The antibody covers a largely helical surface of a bacterial Arc-like DNA binding domain-containing protein. A loop there presents a phenylalanine, an arginine and a serine, while the flanking helices offer a tryptophan and several charged side chains.

Target sequence: MAKKESSTKSFVLRVDAETMDAIEKWAADEFRSTNGQLQWIIAEALKKSGRIKKSRNPKPEQEEEEENT

Starting antibody Fv: VH: QVQLVQSGAEVKKPGSSVKVSCKASGGTFKFYPVSWVRQAPGQGLEYLGYIEFAEDKANYNEKFKGRVTITADKSTSTAYMELSSLRSEDTAVYYCARLQKPSTLYPESSFVWGQGTMVTVSS VL: DVVMTQSPLSLPVTLGQPASISCRSSQSLSPEDAYRSLNWFQQRPGQSPRRLIYKLSNRDSGVPDRFSGSGSGTDFTLKISRVEAEDVGVYYCMQSLNRQWTFGQGTKLEIK

All structures and effects on binding here are computed, and none has been tested experimentally. Numbering runs sequentially along each chain and follows no antibody scheme.

At the start, heavy-chain Pro33 and Tyr50 and light-chain Ser96 and Trp101 surround target Phe31. Heavy-chain CDR-H1 reaches target Arg32 and Trp40, while light-chain Glu32 and Arg36 form salt bridges with target Lys25 and Asp29, respectively. Each variant is built on, and compared with, the best design so far, called the working design.

## Heavy-chain L99D

Heavy-chain Leu99, in CDR-H3, only grazes target Glu30. L99D is a predicted improvement on the starting design and is carried forward.

The aspartate makes no steady target contact, the pose shifts, and light-chain Glu32 loses its salt bridge. These contacts do not explain the gain.

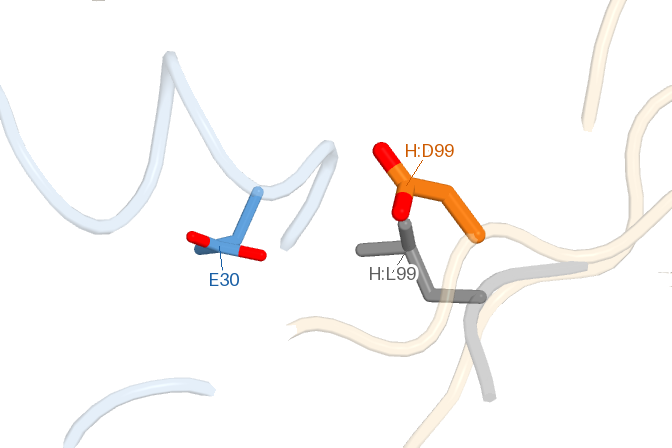
Heavy-chain L99D near target Glu30, with the old side chain gray, the new one orange and target residues blue. Only one of the repeated predictions is pictured each time, with dashes for its possible hydrogen bonds; the text follows the consensus of the predictions, so the two can differ.

## Heavy-chain E55Q and S103L

Heavy-chain Glu55, in CDR-H2, hydrogen-bonds to target Asn35. Heavy-chain Ser103, in CDR-H3, rests on target Trp40 and hydrogen-bonds to Glu44. Predicted binding under these edits is impaired, so both are dropped.

The pose shifts, leaving the glutamine with only glancing contacts and the leucine against target Trp26, Trp40 and Glu44. Heavy-chain Thr104 also loses its bonds to target Glu44. The added nonpolar contact may not repay the lost hydrogen bonds, though neither edit is isolated.

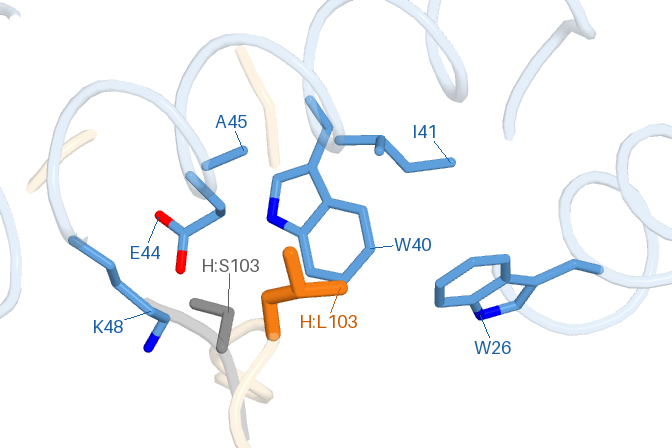
Heavy-chain S103L near target Trp26, Trp40 and Glu44, with the old binder laid onto the new pose.

## Heavy-chain T104P

In CDR-H3, heavy-chain Thr104 hydrogen-bonds to target Glu44 through both backbone and side chain, and leans on Lys48. With T104P, the modelled hold is neither tighter nor looser, and the working design stands.

Proline has no hydrogen-bond donor to offer target Glu44. In the shifted pose, its backbone bonds to target Lys48 and light-chain Glu32 regains its salt bridge, which may compensate.

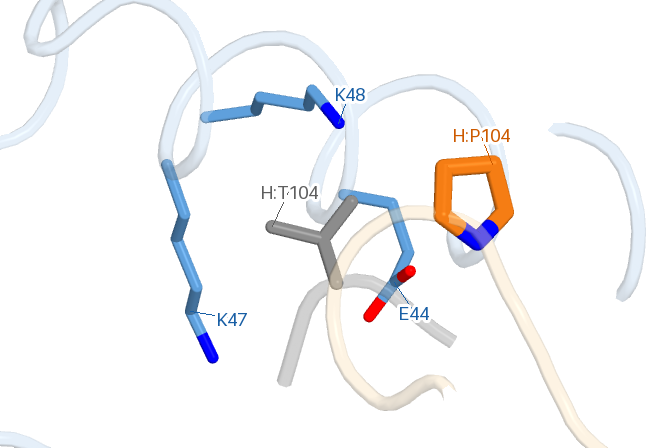
Heavy-chain T104P with target Glu44, Lys47 and Lys48.

## Heavy-chain F31L and Y106S

Heavy-chain Phe31, in CDR-H1, lies against target Gln39, Trp40 and Ala43, its backbone bonded to Arg32. Heavy-chain Tyr106, in CDR-H3, has no steady target contact. The predicted direction for binding is upward, and both edits join the working design.

The leucine keeps the phenylalanine's contacts, while the serine meets target Trp40 and hydrogen-bonds to Glu44. As the pose shifts, heavy-chain Leu105 trades target Lys47 for Trp40. Together, the smaller side chains may let the loops settle around that tryptophan.

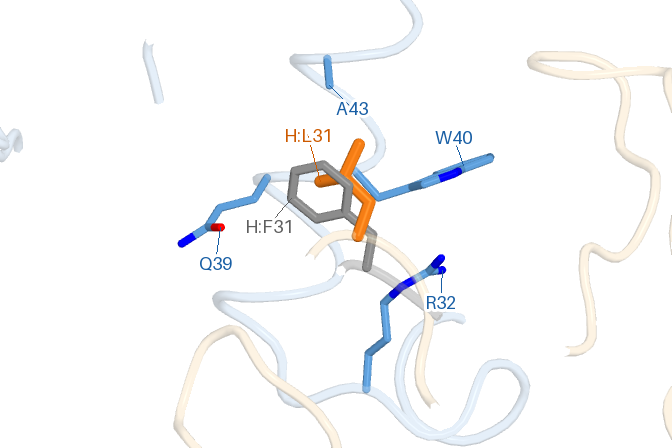
Heavy-chain F31L with target Arg32, Gln39, Trp40 and Ala43.

## Heavy-chain S35N and T104I

Heavy-chain Ser35, in CDR-H1, brushes target Phe31, and heavy-chain Thr104 now only skims target Lys48. Predicted binding stays put, so neither edit is kept.

The asparagine remains peripheral. The isoleucine lies along target Glu44, Lys47 and Lys48, with a backbone bond to Glu44, but extra contact at this edge apparently adds little.

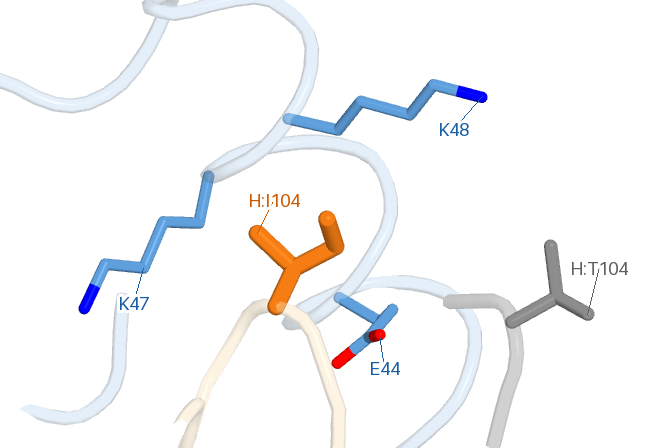
Heavy-chain T104I near target Glu44, Lys47 and Lys48, with the old binder laid onto the new pose.

## Heavy-chain L31M and S106G

Heavy-chain Leu31 sits against target Gln39, Trp40 and Ala43, while heavy-chain Ser106 touches target Trp40 and bonds to Glu44. This variant is predicted to bind less strongly than the working design and is set aside.

The methionine loses contact with target Gln39. The glycine gives up the serine's contacts for a backbone bond to target Lys48. Either loss, or a more flexible loop, could be responsible.

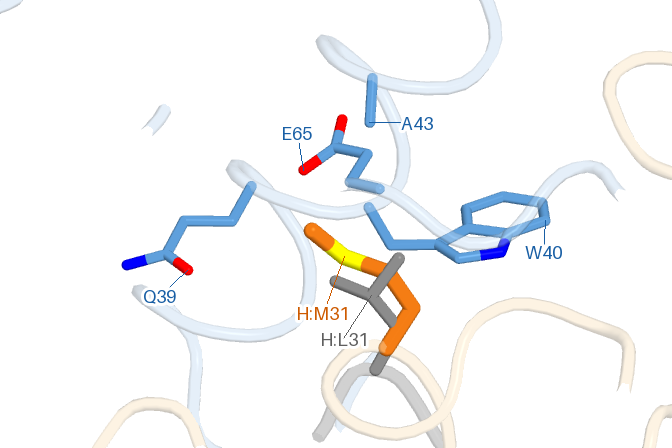
Heavy-chain L31M with target Gln39, Trp40 and Ala43.

## Heavy-chain L31K and P33M

Heavy-chain Leu31 covers the patch around target Trp40, and heavy-chain Pro33, also in CDR-H1, presses on target Phe31 and Arg32. The prediction is a large regression from the working design, and both edits are discarded.

No reliable pose emerges, so new contacts cannot be assigned. A charge on a partly nonpolar patch, or the loss of proline's compact, rigid ring, could disrupt the fit.

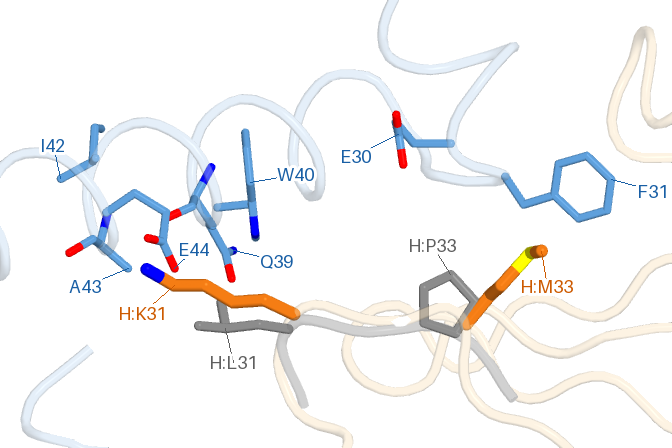
Heavy-chain L31K and P33M laid onto the earlier design's pose, near target Phe31, Gln39, Trp40 and Ala43.

## Heavy-chain L31Y

Heavy-chain Leu31, which contacts target Arg32, Gln39, Trp40 and Ala43, now changes alone. Modelled binding under L31Y is impaired, so leucine stays.

Tyrosine reaches the same residues, and heavy-chain Glu55 gains a bond to target Gln39, but heavy-chain Leu105 comes off target Trp40. A bulky ring here may hinder CDR-H3 from sharing the tryptophan.

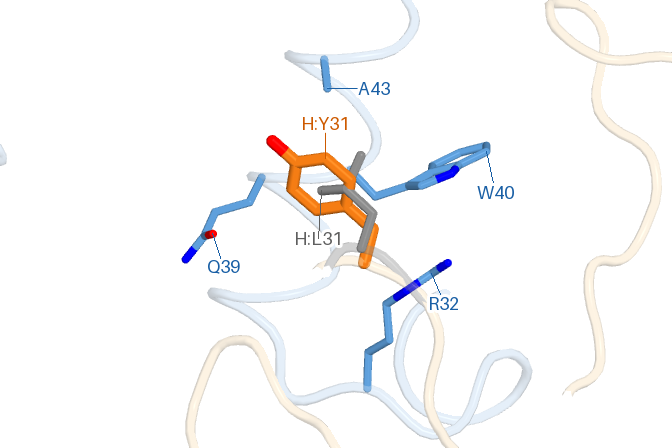
Heavy-chain L31Y with target Arg32, Gln39, Trp40 and Ala43.

## Heavy-chain Y32H and light-chain E32D

Heavy-chain Tyr32, in CDR-H1, rests on target Trp40 and hydrogen-bonds to it. Light-chain Glu32, in CDR-L1, just reaches target Lys25. The predicted hold is about as tight as before, and the working design is unchanged.

The histidine makes only faint contact, but the aspartate forms a salt bridge with target Lys25, and heavy-chain Gln100 engages target Arg32 and Trp40. Gains and losses may cancel.

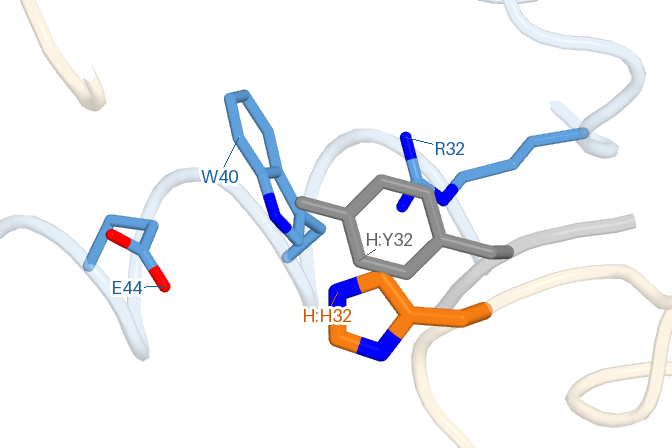
Heavy-chain Y32H with target Arg32, Trp40 and Glu44.

## Heavy-chain Y50L and L105F

Heavy-chain Tyr50, in CDR-H2, flanks target Phe31. Heavy-chain Leu105, in CDR-H3, nestles against target Trp40, Ile41 and Glu44, its backbone bonded to Lys48. Computed binding moves downward, and neither edit is kept.

Both replacements retain the packing partners, and the phenylalanine adds target Ala45. However, the pose shifts, the backbone bond disappears, and light-chain Arg99 leaves target Ala28. Either new shape may fit less well despite being hydrophobic.

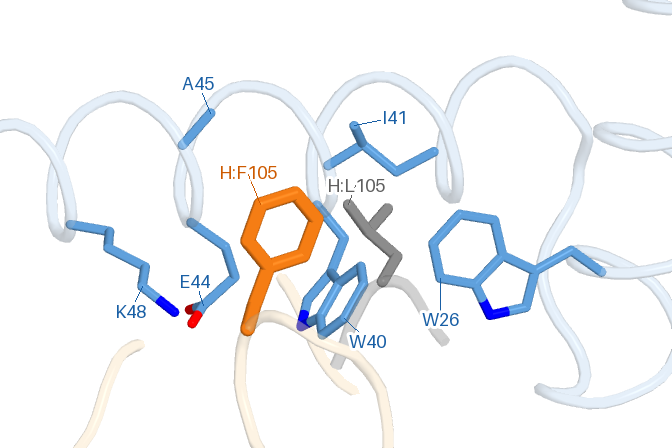
Heavy-chain L105F near target Trp40, Ile41, Glu44 and Ala45, with the old binder laid onto the new pose.

## Heavy-chain S103R

Heavy-chain Ser103 now only grazes target Trp40. With S103R, predicted binding goes down, so serine remains.

The arginine finds no steady partner, and the contacts leave the decline unexplained. Taken with the earlier leucine variant, it suggests that this loop position prefers a small residue.

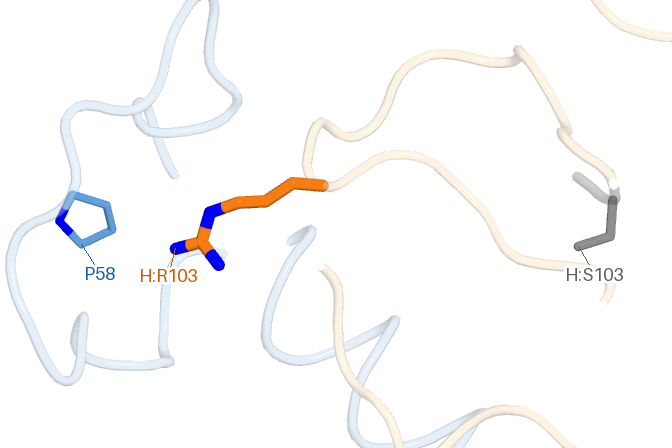
Heavy-chain S103R near target Pro58, with the old binder laid onto the new pose.

## Light-chain Q100I

Light-chain Gln100, in CDR-L3, lies at the fringe of target Phe31. The Q100I variant is expected to bind about as strongly as the working design and is not adopted.

Isoleucine is equally peripheral, which probably explains why the change in polarity matters little.

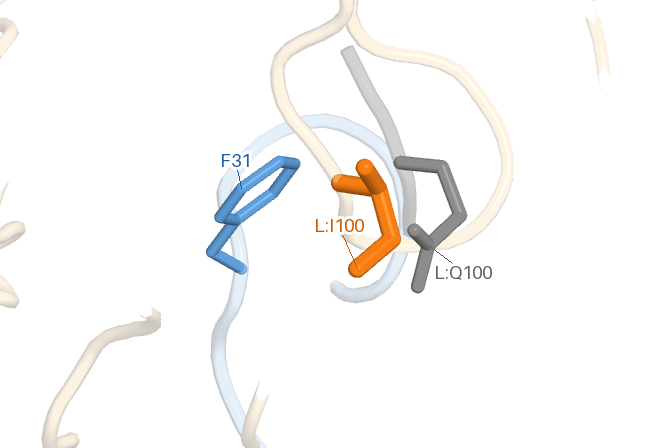
Light-chain Q100I with target Phe31.

## Light-chain R99L and W101Q

In CDR-L3, light-chain Arg99 touches target Ala28 and hydrogen-bonds to the backbone of Arg32, while light-chain Trp101 lies against target Phe31. The pair is a predicted regression from the working design and is dropped.

The leucine side chain cannot make that bond and only brushes the target. The glutamine still meets target Phe31, but without a broad aromatic face. Both changes could loosen the grip on the target loop.

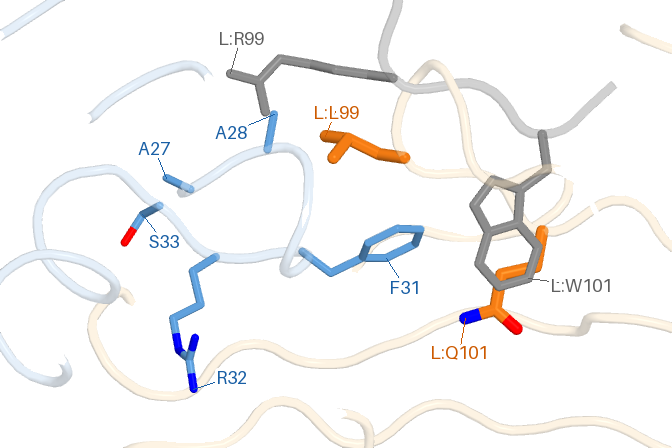
Light-chain R99L and W101Q with target Ala28, Phe31 and Arg32.

## Heavy-chain K101Y and light-chain W101I

Heavy-chain Lys101, in CDR-H3, skims target Asp29 and Glu30, and light-chain Trp101 borders target Phe31. Binding under these edits is predicted to be impaired, so the working design stands.

The tyrosine rests on target Glu30 and the isoleucine on target Phe31. The cost may come from removing a positive charge near two acids, from again losing the aromatic ring, or from both.

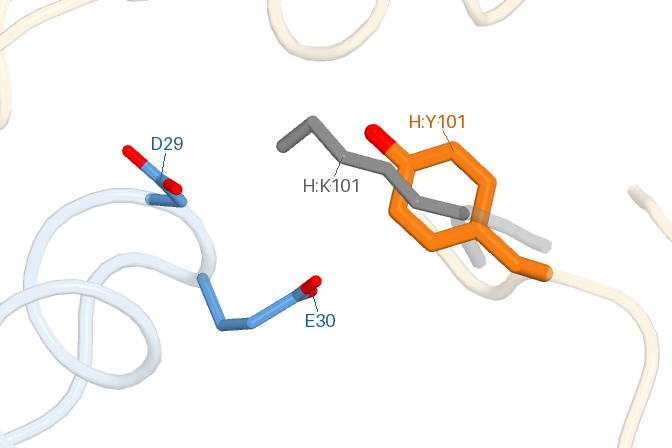
Heavy-chain K101Y with target Asp29 and Glu30.

## Heavy-chain K30H and T104P

Heavy-chain Lys30, in CDR-H1, touches the target's terminal Thr69, and heavy-chain Thr104 grazes target Lys48. The modelled hold is tighter, and both edits are carried forward.

Neither new residue contacts the target steadily. Elsewhere, heavy-chain Gln100 bonds to target Arg32 and meets Trp40, although heavy-chain Asp99 nears the like-charged target Glu30. The benefit is probably indirect, through loop shape. T104P alone is neutral in an earlier working design, so neither edit can take sole credit here.

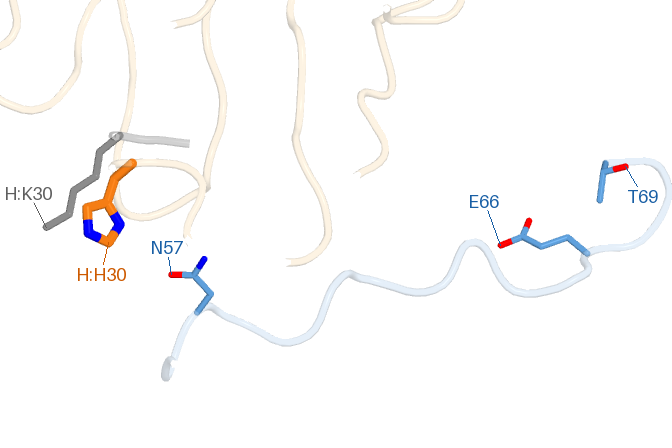
Heavy-chain K30H with target Asn57, Glu66 and Thr69.

## What the target asks of a binder

The best design carries heavy-chain K30H, F31L, L99D, T104P and Y106S. Its predicted binding is far better than that of the start, with moderate confidence in the modelled interface.

Its sequence: VH: QVQLVQSGAEVKKPGSSVKVSCKASGGTFHLYPVSWVRQAPGQGLEYLGYIEFAEDKANYNEKFKGRVTITADKSTSTAYMELSSLRSEDTAVYYCARDQKPSPLSPESSFVWGQGTMVTVSS VL: DVVMTQSPLSLPVTLGQPASISCRSSQSLSPEDAYRSLNWFQQRPGQSPRRLIYKLSNRDSGVPDRFSGSGSGTDFTLKISRVEAEDVGVYYCMQSLNRQWTFGQGTKLEIK

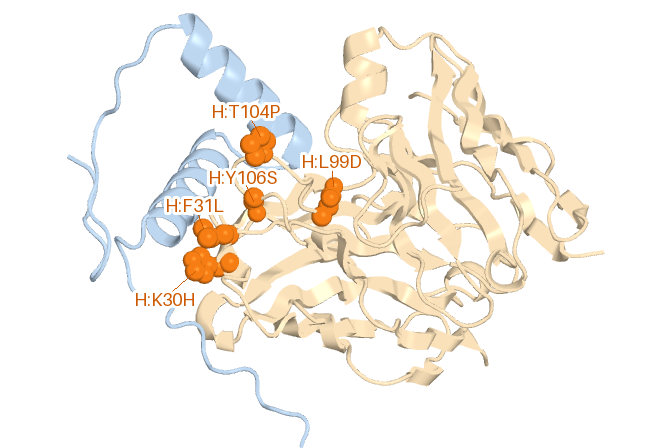
The final complex, with the target pale blue, the binder pale orange and side chains that differ from the start as orange spheres.

The predictions favor enclosing target Phe31 with rings: heavy-chain Pro33 and Tyr50 and light-chain Trp101. Around target Trp40, they favor leucines at heavy-chain 31 and 105 and serines at heavy-chain 103 and 106, supported by heavy-chain Tyr32 and Gln100.

Polar partners complete the modelled interface. Heavy-chain Glu52 and Glu55 bond to target Ser33 and Asn35, and light-chain Arg99 to the backbone of target Arg32. Light-chain Glu32 and Arg36 and heavy-chain Lys101 and Glu108 oppose the charges of target Lys25, Asp29, Glu30 and Lys48, respectively.

The clearest things to avoid are tyrosine at heavy-chain 31 and arginine at heavy-chain 103. With less certainty, because the edits come in pairs, the predictions also disfavor a positive charge at heavy-chain 31, trading hydrogen bonds for hydrophobic bulk, and removing the rings around target Phe31.